# Designing a nanobody against translation initiation factor IF-3

The target is IF-3, a protein that helps bacterial ribosomes begin translation, here from Bacteria candidate phyla.

Target sequence: MTLRARINNQIRVPEVRVIDDAGKMVGIMKTEEALALAREKEVDLVEISPQAKPPVVKLLNYDKYRYQQEKAAQEAKKKVKKVTMKGIRLSIRIGEHDLNFKSKQTVEFVQEGNKVKVDVVMRGREQAHPELAFDLIKKFQSLITIPFIKEAGPTKMGNTVSIIIGPQSK

The site combines a helical face (E33, L37, E40, K41), strand residues (E15 and V26 through K30) and loop residues D20 and K24. The binder is a nanobody, numbered sequentially along its chain rather than by an antibody convention.

Starting nanobody: QVQLQESGGGLVQPGGSLRLSCAASGTIFRISSMGWYRQAPGKERELVASIFSLGSTYYAESVEGRFTISRDNVKNTLYLQMNSLKPEDTAMYYCRDRLSGSWGQGTQVTVSS

This is the structural model for those sequences.
Amino acid sequence: MTLRARINNQIRVPEVRVIDDAGKMVGIMKTEEALALAREKEVDLVEISPQAKPPVVKLLNYDKYRYQQEKAAQEAKKKVKKVTMKGIRLSIRIGEHDLNFKSKQTVEFVQEGNKVKVDVVMRGREQAHPELAFDLIKKFQSLITIPFIKEAGPTKMGNTVSIIIGPQSK
Amino acid sequence: QVQLQESGGGLVQPGGSLRLSCAASGTIFRISSMGWYRQAPGKERELVASIFSLGSTYYAESVEGRFTISRDNVKNTLYLQMNSLKPEDTAMYYCRDRLSGSWGQGTQVTVSS
Repeated sequence: MTLRARINNQIRVPEVRVIDDAGKMVGIMKTEEALALAREKEVDLVEISPQAKPPVVKLLNYDKYRYQQEKAAQEAKKKVKKVTMKGIRLSIRIGEHDLNFKSKQTVEFVQEGNKVKVDVVMRGREQAHPELAFDLIKKFQSLITIPFIKEAGPTKMGNTVSIIIGPQSK
Repeated sequence: QVQLQESGGGLVQPGGSLRLSCAASGTIFRISSMGWYRQAPGKERELVASIFSLGSTYYAESVEGRFTISRDNVKNTLYLQMNSLKPEDTAMYYCRDRLSGSWGQGTQVTVSS
């Protein structure tokens, strides 16, 4: 349930910070003076930041604002799903069971339309042998049973070798 | 009650300046919440600028950047500095004390070449 903004006489605080209908900051005034200004301009006084000190209000036509908010919400429901970046971490000493588990996780993320950053983290003496991290990345790719695109890497940065994979475009 | 007397109007060329004054008398309170309004021939009276009790100011979009409202609480006088005047600023200008609701009698501003 979305809380409705307080408007006009619902605004009971003694002072408010006013933003005018052009978006310009007017400043702090007594609430009754802000209400009078709204009446003179034939608009509403709408509380947009109730937690501010003093609360922030804006001069605007509330019915038009509500209609535009509802229309924007309907358009947002129609928009394409947002692609995110998921992270998978491997260690050089990862066991076969855990490697297979993480490969399944990666498949699921890619099937959902996400990009996946796979990091092989080297510890201690392992840092002297970055070829092992590159080999593990190669092995991990072979366990991905669905089509994918290699978007970046493999690259070494510090103690980590990384690859970014994502869904294959159709 | 509060009596308001505007002065400072007159004839000025486009691009010129005028400073309007509004002297308040008879009020128990110092002037604190005041406005300047104008009425052009055939039009309704409109708000031009306000100064509020805590010092904030508001300007109509048509005068923003050209007009400045101020007050002198020692003299009980409200001012409107009008710069870069245009023919469309031609009107009778009124001050108003929001506390009492009183209006002044007006001062004519005419901008023409």

All structures and outcomes here are computed, and none has been confirmed by experiment. Each candidate carries substitutions in the nanobody and is compared with the current lead, initially the starting design.

## 1. L54H

Is predicted binding gained or reduced with L54H? It is sharply reduced, and the starting design remains the lead.

In CDR2, L54 packs against the target's E15 and M29. With histidine, no reliable bound arrangement emerges. A rigid, polar ring is probably a poor replacement for leucine beside a greasy methionine.

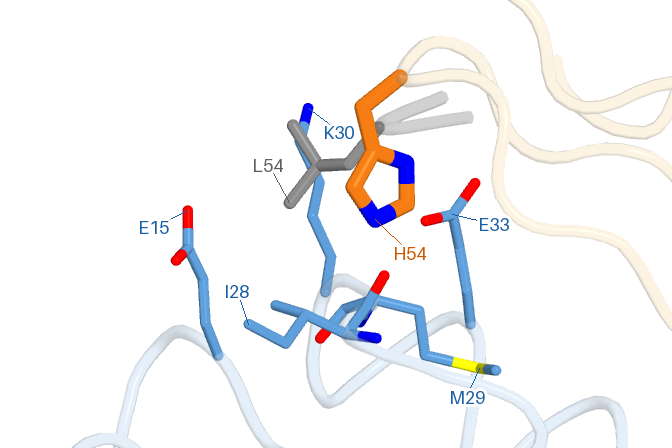
L54H is overlaid on the earlier pose near target E15, I28 and M29, with the old side chain gray, the new one orange and target residues blue. In every panel, a dashed line is a polar contact in that particular model; the text goes by what most predictions agree on, which may be fewer bonds.

## 2. S53T and R98K

Does the S53T, R98K candidate lose or gain predicted affinity? It gains, and both substitutions are carried forward.

In CDR2, S53 hydrogen-bonds to target E33 through its backbone and side chain. Threonine keeps those bonds and also packs against E33, presumably thanks to its extra methyl group. In CDR3, lysine preserves arginine's salt bridge to target E40. The added packing is a plausible source of the gain, but this pairing cannot separate the two effects.

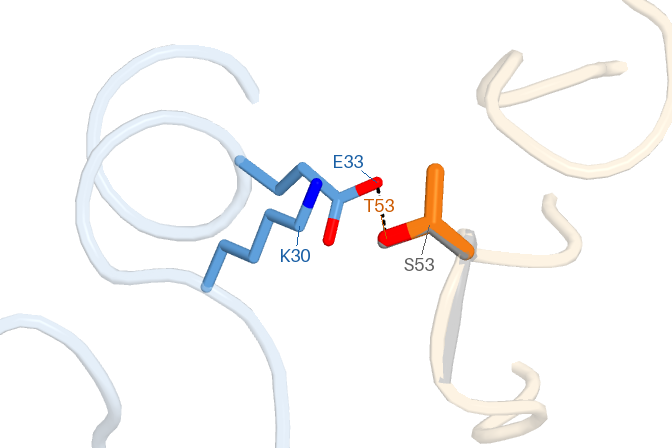
S53T is shown with target K30 and E33.

## 3. T53S and S56N

Do the predictions make T53S with S56N a priority? No, expected binding falls steeply, and the lead is unchanged.

Serine gives up the methyl group of T53 beside target E33. In the lead, CDR2's S56 lies against target G27 and hydrogen-bonds to the backbone of I28, a close approach that may not suit the longer asparagine. The model cannot place this candidate with confidence, and either substitution could be responsible.

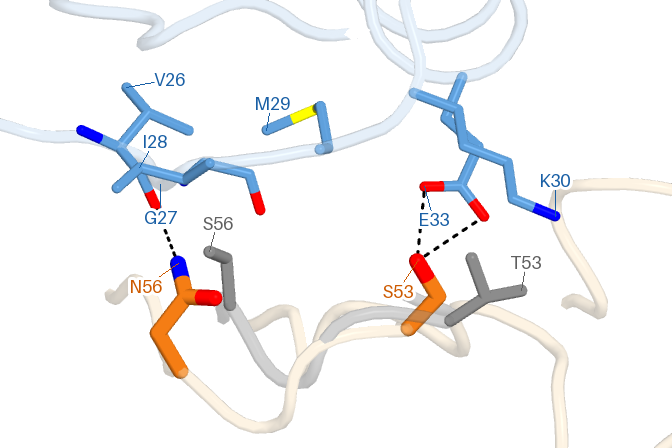
S56N and T53S are shown with target G27, I28 and E33.

## 4. S56G and K98R

Is the S56G, K98R candidate expected to bind more tightly or more loosely than the current lead? Much more loosely, so neither substitution is kept.

Glycine removes the hydroxyl with which S56 can bond to the target's I28 backbone, and no dependable complex is found. Arginine at 98 already paired with target E40 in the starting design, so suspicion falls more on glycine, although neither change is isolated.

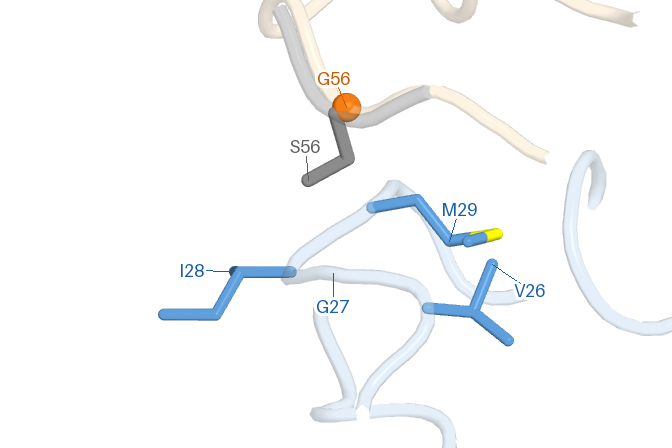
S56G is shown beside target V26 through M29.

## 5. L54Q and S56G

After L54Q and S56G, does the modelled nanobody attach better than before? No, far less well, and the lead stands.

Glutamine puts a polar amide where leucine packs on target M29, while glycine strips away the side chain facing G27 and I28. The binding position becomes uncertain. Both changes could loosen CDR2's hold on the strand, in unknown shares.

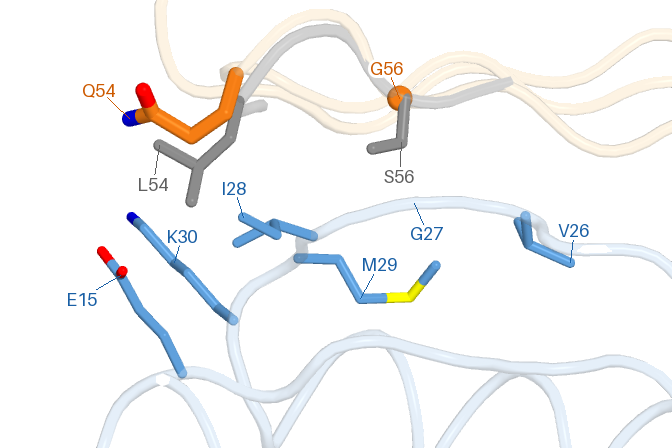
L54Q and S56G are overlaid on the earlier pose near target E15, G27, I28 and M29.

## 6. S56G and S100R

Is computed binding gained or reduced with S56G and S100R? It is reduced, and the pair is dropped.

Here the complex can be inspected. G56 only grazes target V26 and I28, having lost serine's packing on G27 and its hydrogen bond to the I28 backbone. Position 100, in CDR3, makes no lasting contact as either serine or arginine. The visible damage therefore points to glycine.

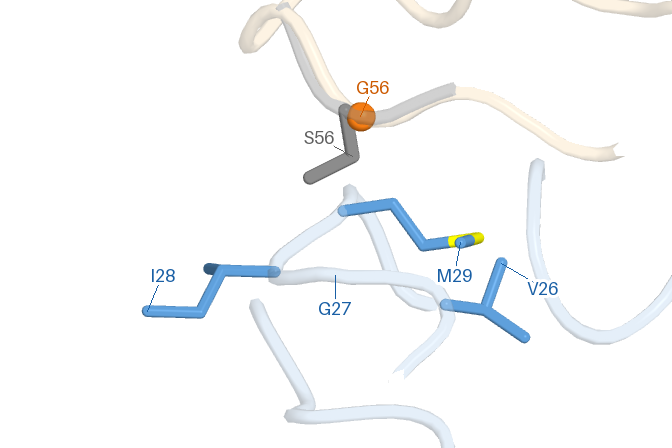
S56G is shown with target V26, G27 and I28.

## 7. R30E

Does R30E lose or gain predicted affinity against the current lead? It loses heavily and is not adopted.

R30, in CDR1, has no stable contact with the target, yet glutamate leaves the nanobody without a convincing placement. Contacts do not explain this. The charge reversal might be unfavorable for a site containing E15, E33 and E40, or it might alter the loop's shape.

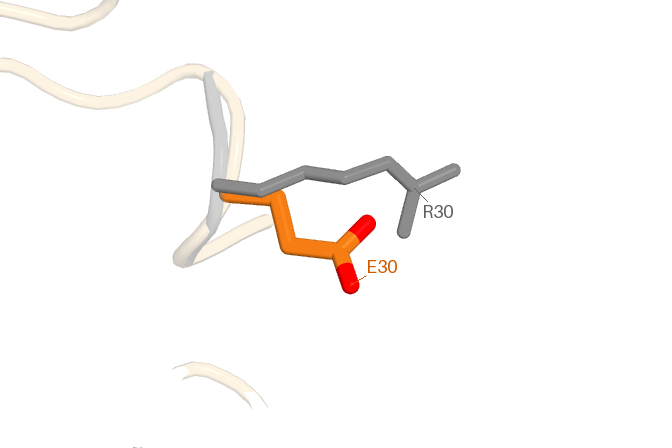
R30E is overlaid on the earlier pose, with no target residue close enough to draw.

## 8. T53S

Should T53S alone be a priority? No, predicted binding drops sharply, and threonine stays.

T53 both bonds to and packs on target E33, whereas the serine candidate has no trustworthy bound structure. Threonine's methyl may add packing and steady the hydroxyl. This reversal supports a role for T53 in candidate 2's gain and could by itself account for candidate 3. Serine did support a complex in the starting design, alongside R98, so its cost may depend on context.

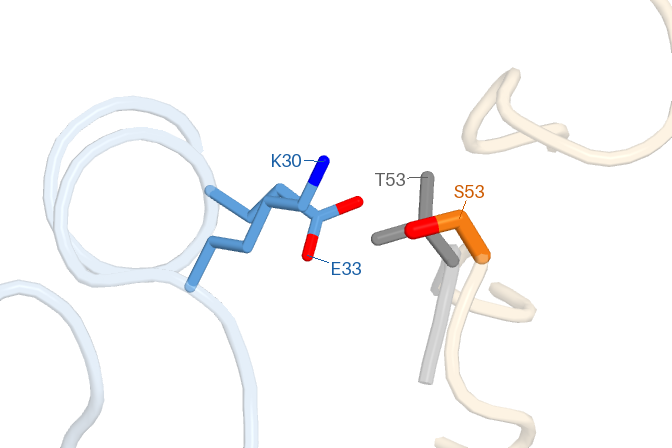
T53S is overlaid on the earlier pose beside target K30 and E33.

## 9. S100R

With S100R alone, is binding expected to be tighter or looser? Tighter, and this candidate becomes the current lead.

Neither residue at 100 touches the target consistently, so no direct interaction accounts for the gain. Extra positive charge may complement the site's acidic residues from a distance. The result also strengthens the case that S56G caused candidate 6's loss.

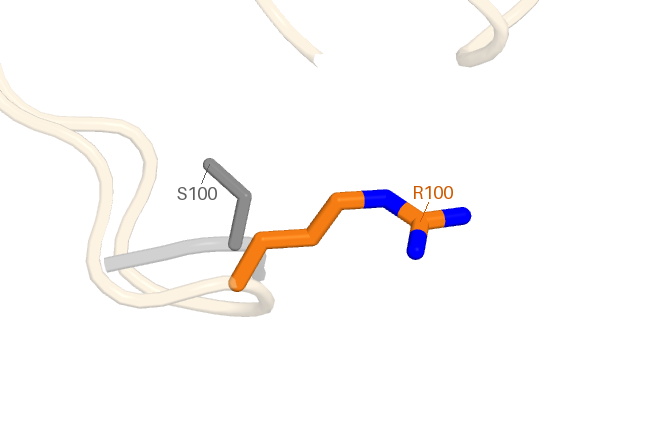
S100R is shown, with no target residue near enough to draw.

## 10. L54Y

Is the nanobody predicted to attach better after L54Y? No, much less well, so leucine remains.

In the current lead, L54 packs on target E15, I28 and M29. Tyrosine yields no credible docked structure. Together with the histidine result, this suggests that the patch accommodates flat, rigid rings poorly.

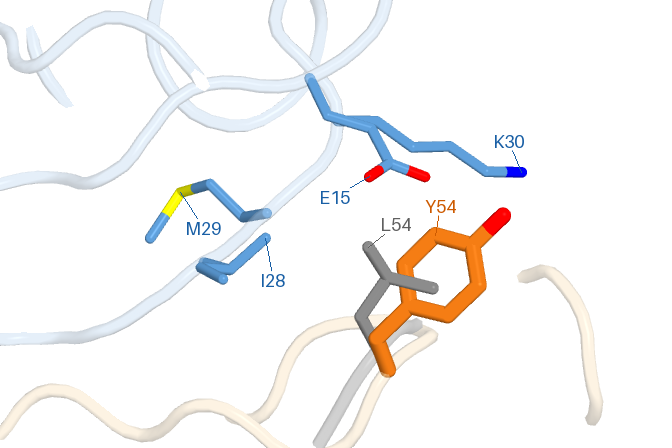
L54Y is overlaid on the earlier pose near target E15, I28 and M29.

## 11. L54M

Is modelled binding gained or reduced with L54M? Neither; it is about the same, and the lead keeps leucine.

Methionine reproduces leucine's packing on target E15, I28 and M29. It is nonpolar, flexible and similar in volume, which probably lets it fit where histidine and tyrosine do not.

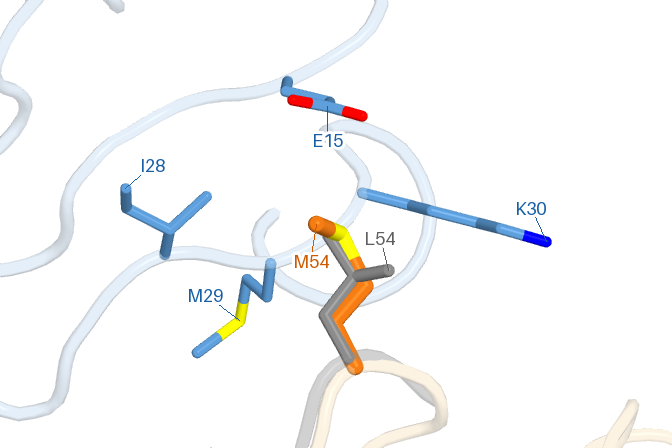
L54M is shown with target E15, I28 and M29.

## 12. S33T and Y58K

Does the S33T, Y58K candidate lose or gain computed affinity? It loses a great deal, and both substitutions are set aside.

The nanobody's S33, in CDR1, only brushes target E33 in the lead. Y58, in CDR2, packs on target V26, L37 and K41 and hydrogen-bonds to K41. Lysine removes that ring and brings a positive charge toward K41, making it the likelier reason no clear complex is predicted. S33T may also contribute.

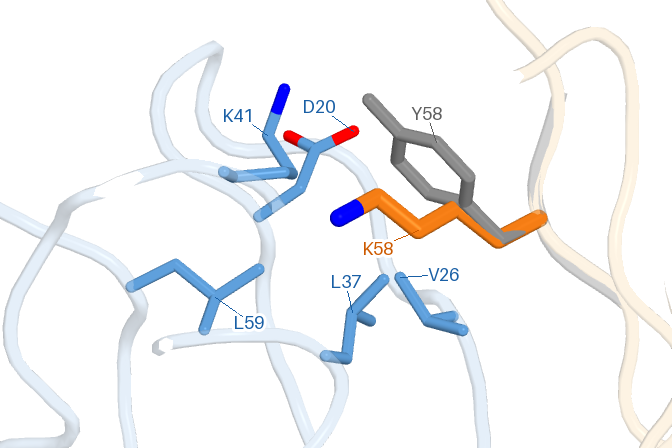
Y58K is overlaid on the earlier pose near target V26, L37 and K41.

## 13. F52I and S56L

Do F52I and S56L deserve priority? No, predicted binding is far weaker, and the lead is retained.

F52, in CDR2, spans target M29, E33 and L37, and the smaller isoleucine may not cover that surface. Leucine at 56 cannot offer serine's side-chain hydrogen bond and may crowd target G27. With no well-defined placement, the two possible costs cannot be separated.

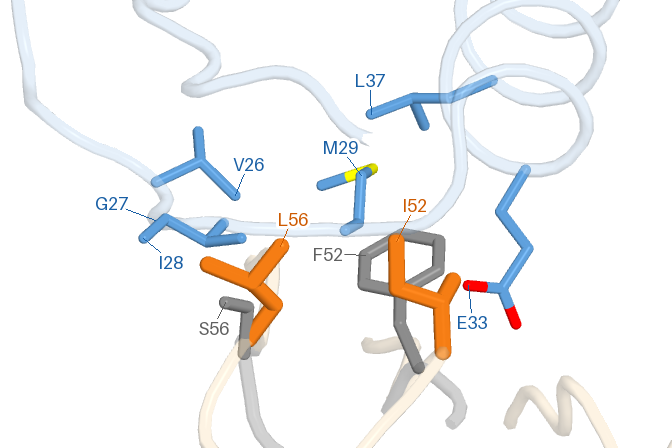
F52I and S56L are overlaid on the earlier pose near target G27, I28, M29, E33 and L37.

## 14. I31R and L99A

Is the I31R, L99A candidate expected to bind more tightly or more loosely? More tightly, and it takes over as the current lead.

Position 31 in CDR1 and position 99 in CDR3 lack persistent target contacts both before and after, leaving the gain unexplained by direct interactions. Added positive charge or a change in loop shape might help, but neither substitution can be credited alone.

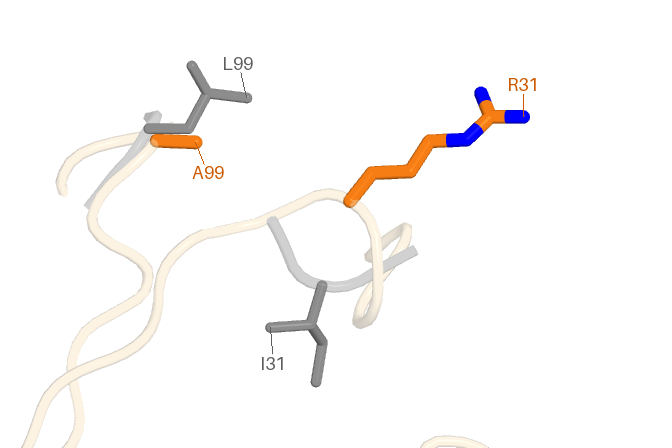
I31R and L99A are shown, with no target residue close enough to draw.

## 15. K98D

After K98D, does the modelled nanobody attach better? No, far less well, so lysine is kept.

K98 forms a salt bridge with target E40. Aspartate is shorter and carries the same charge as E40, so it likely exchanges attraction for repulsion. The model no longer settles on a binding position.

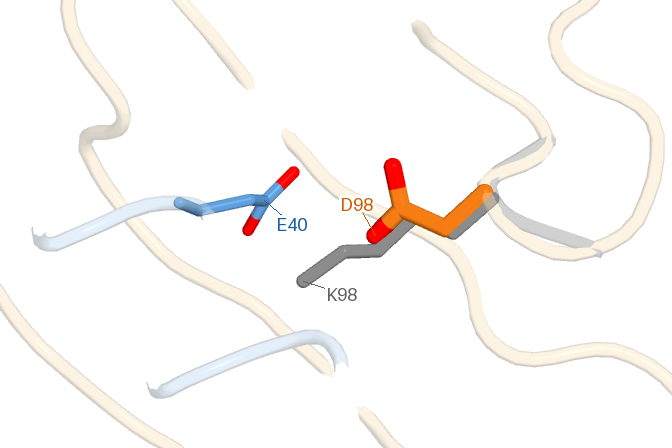
K98D is overlaid on the earlier pose beside target E40.

## The resulting design

Candidate 14 is the best overall, carrying I31R, S53T, R98K, L99A and S100R. Its predicted binding is far better than the starting design's, and its interface is modelled with moderate confidence.

Final nanobody: QVQLQESGGGLVQPGGSLRLSCAASGTIFRRSSMGWYRQAPGKERELVASIFTLGSTYYAESVEGRFTISRDNVKNTLYLQMNSLKPEDTAMYYCRDKARGSWGQGTQVTVSS

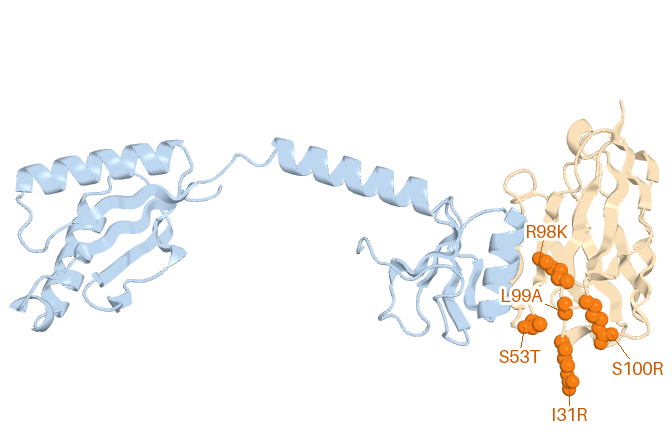
The whole final complex shows the target in pale blue and the nanobody in pale orange, with side chains that differ from the start as orange spheres.

## What this target wants

The predictions favor a closely fitted CDR2: threonine at 53 against target E33, leucine or methionine at 54 on E15, I28 and M29, and a small hydroxyl-bearing serine at 56 for the I28 backbone. Aromatic F52 and Y58 cover the nonpolar surface around target L37, though they were changed only alongside other substitutions.

Target E40 is met by a positive side chain at 98, supported by the nanobody's R96 and framework Y37. The nanobody's S33 bonds to target E33, and its framework E64 pairs with target K24. Away from direct contact, the predictions favor arginine at 30 and 100, and R31 together with A99.

They disfavor acidic residues at 30 or 98, histidine or tyrosine at 54, serine at 53 alongside K98, and glycine at 56. Larger residues at 56 and glutamine at 54 are also suspect, though the evidence comes only from paired substitutions.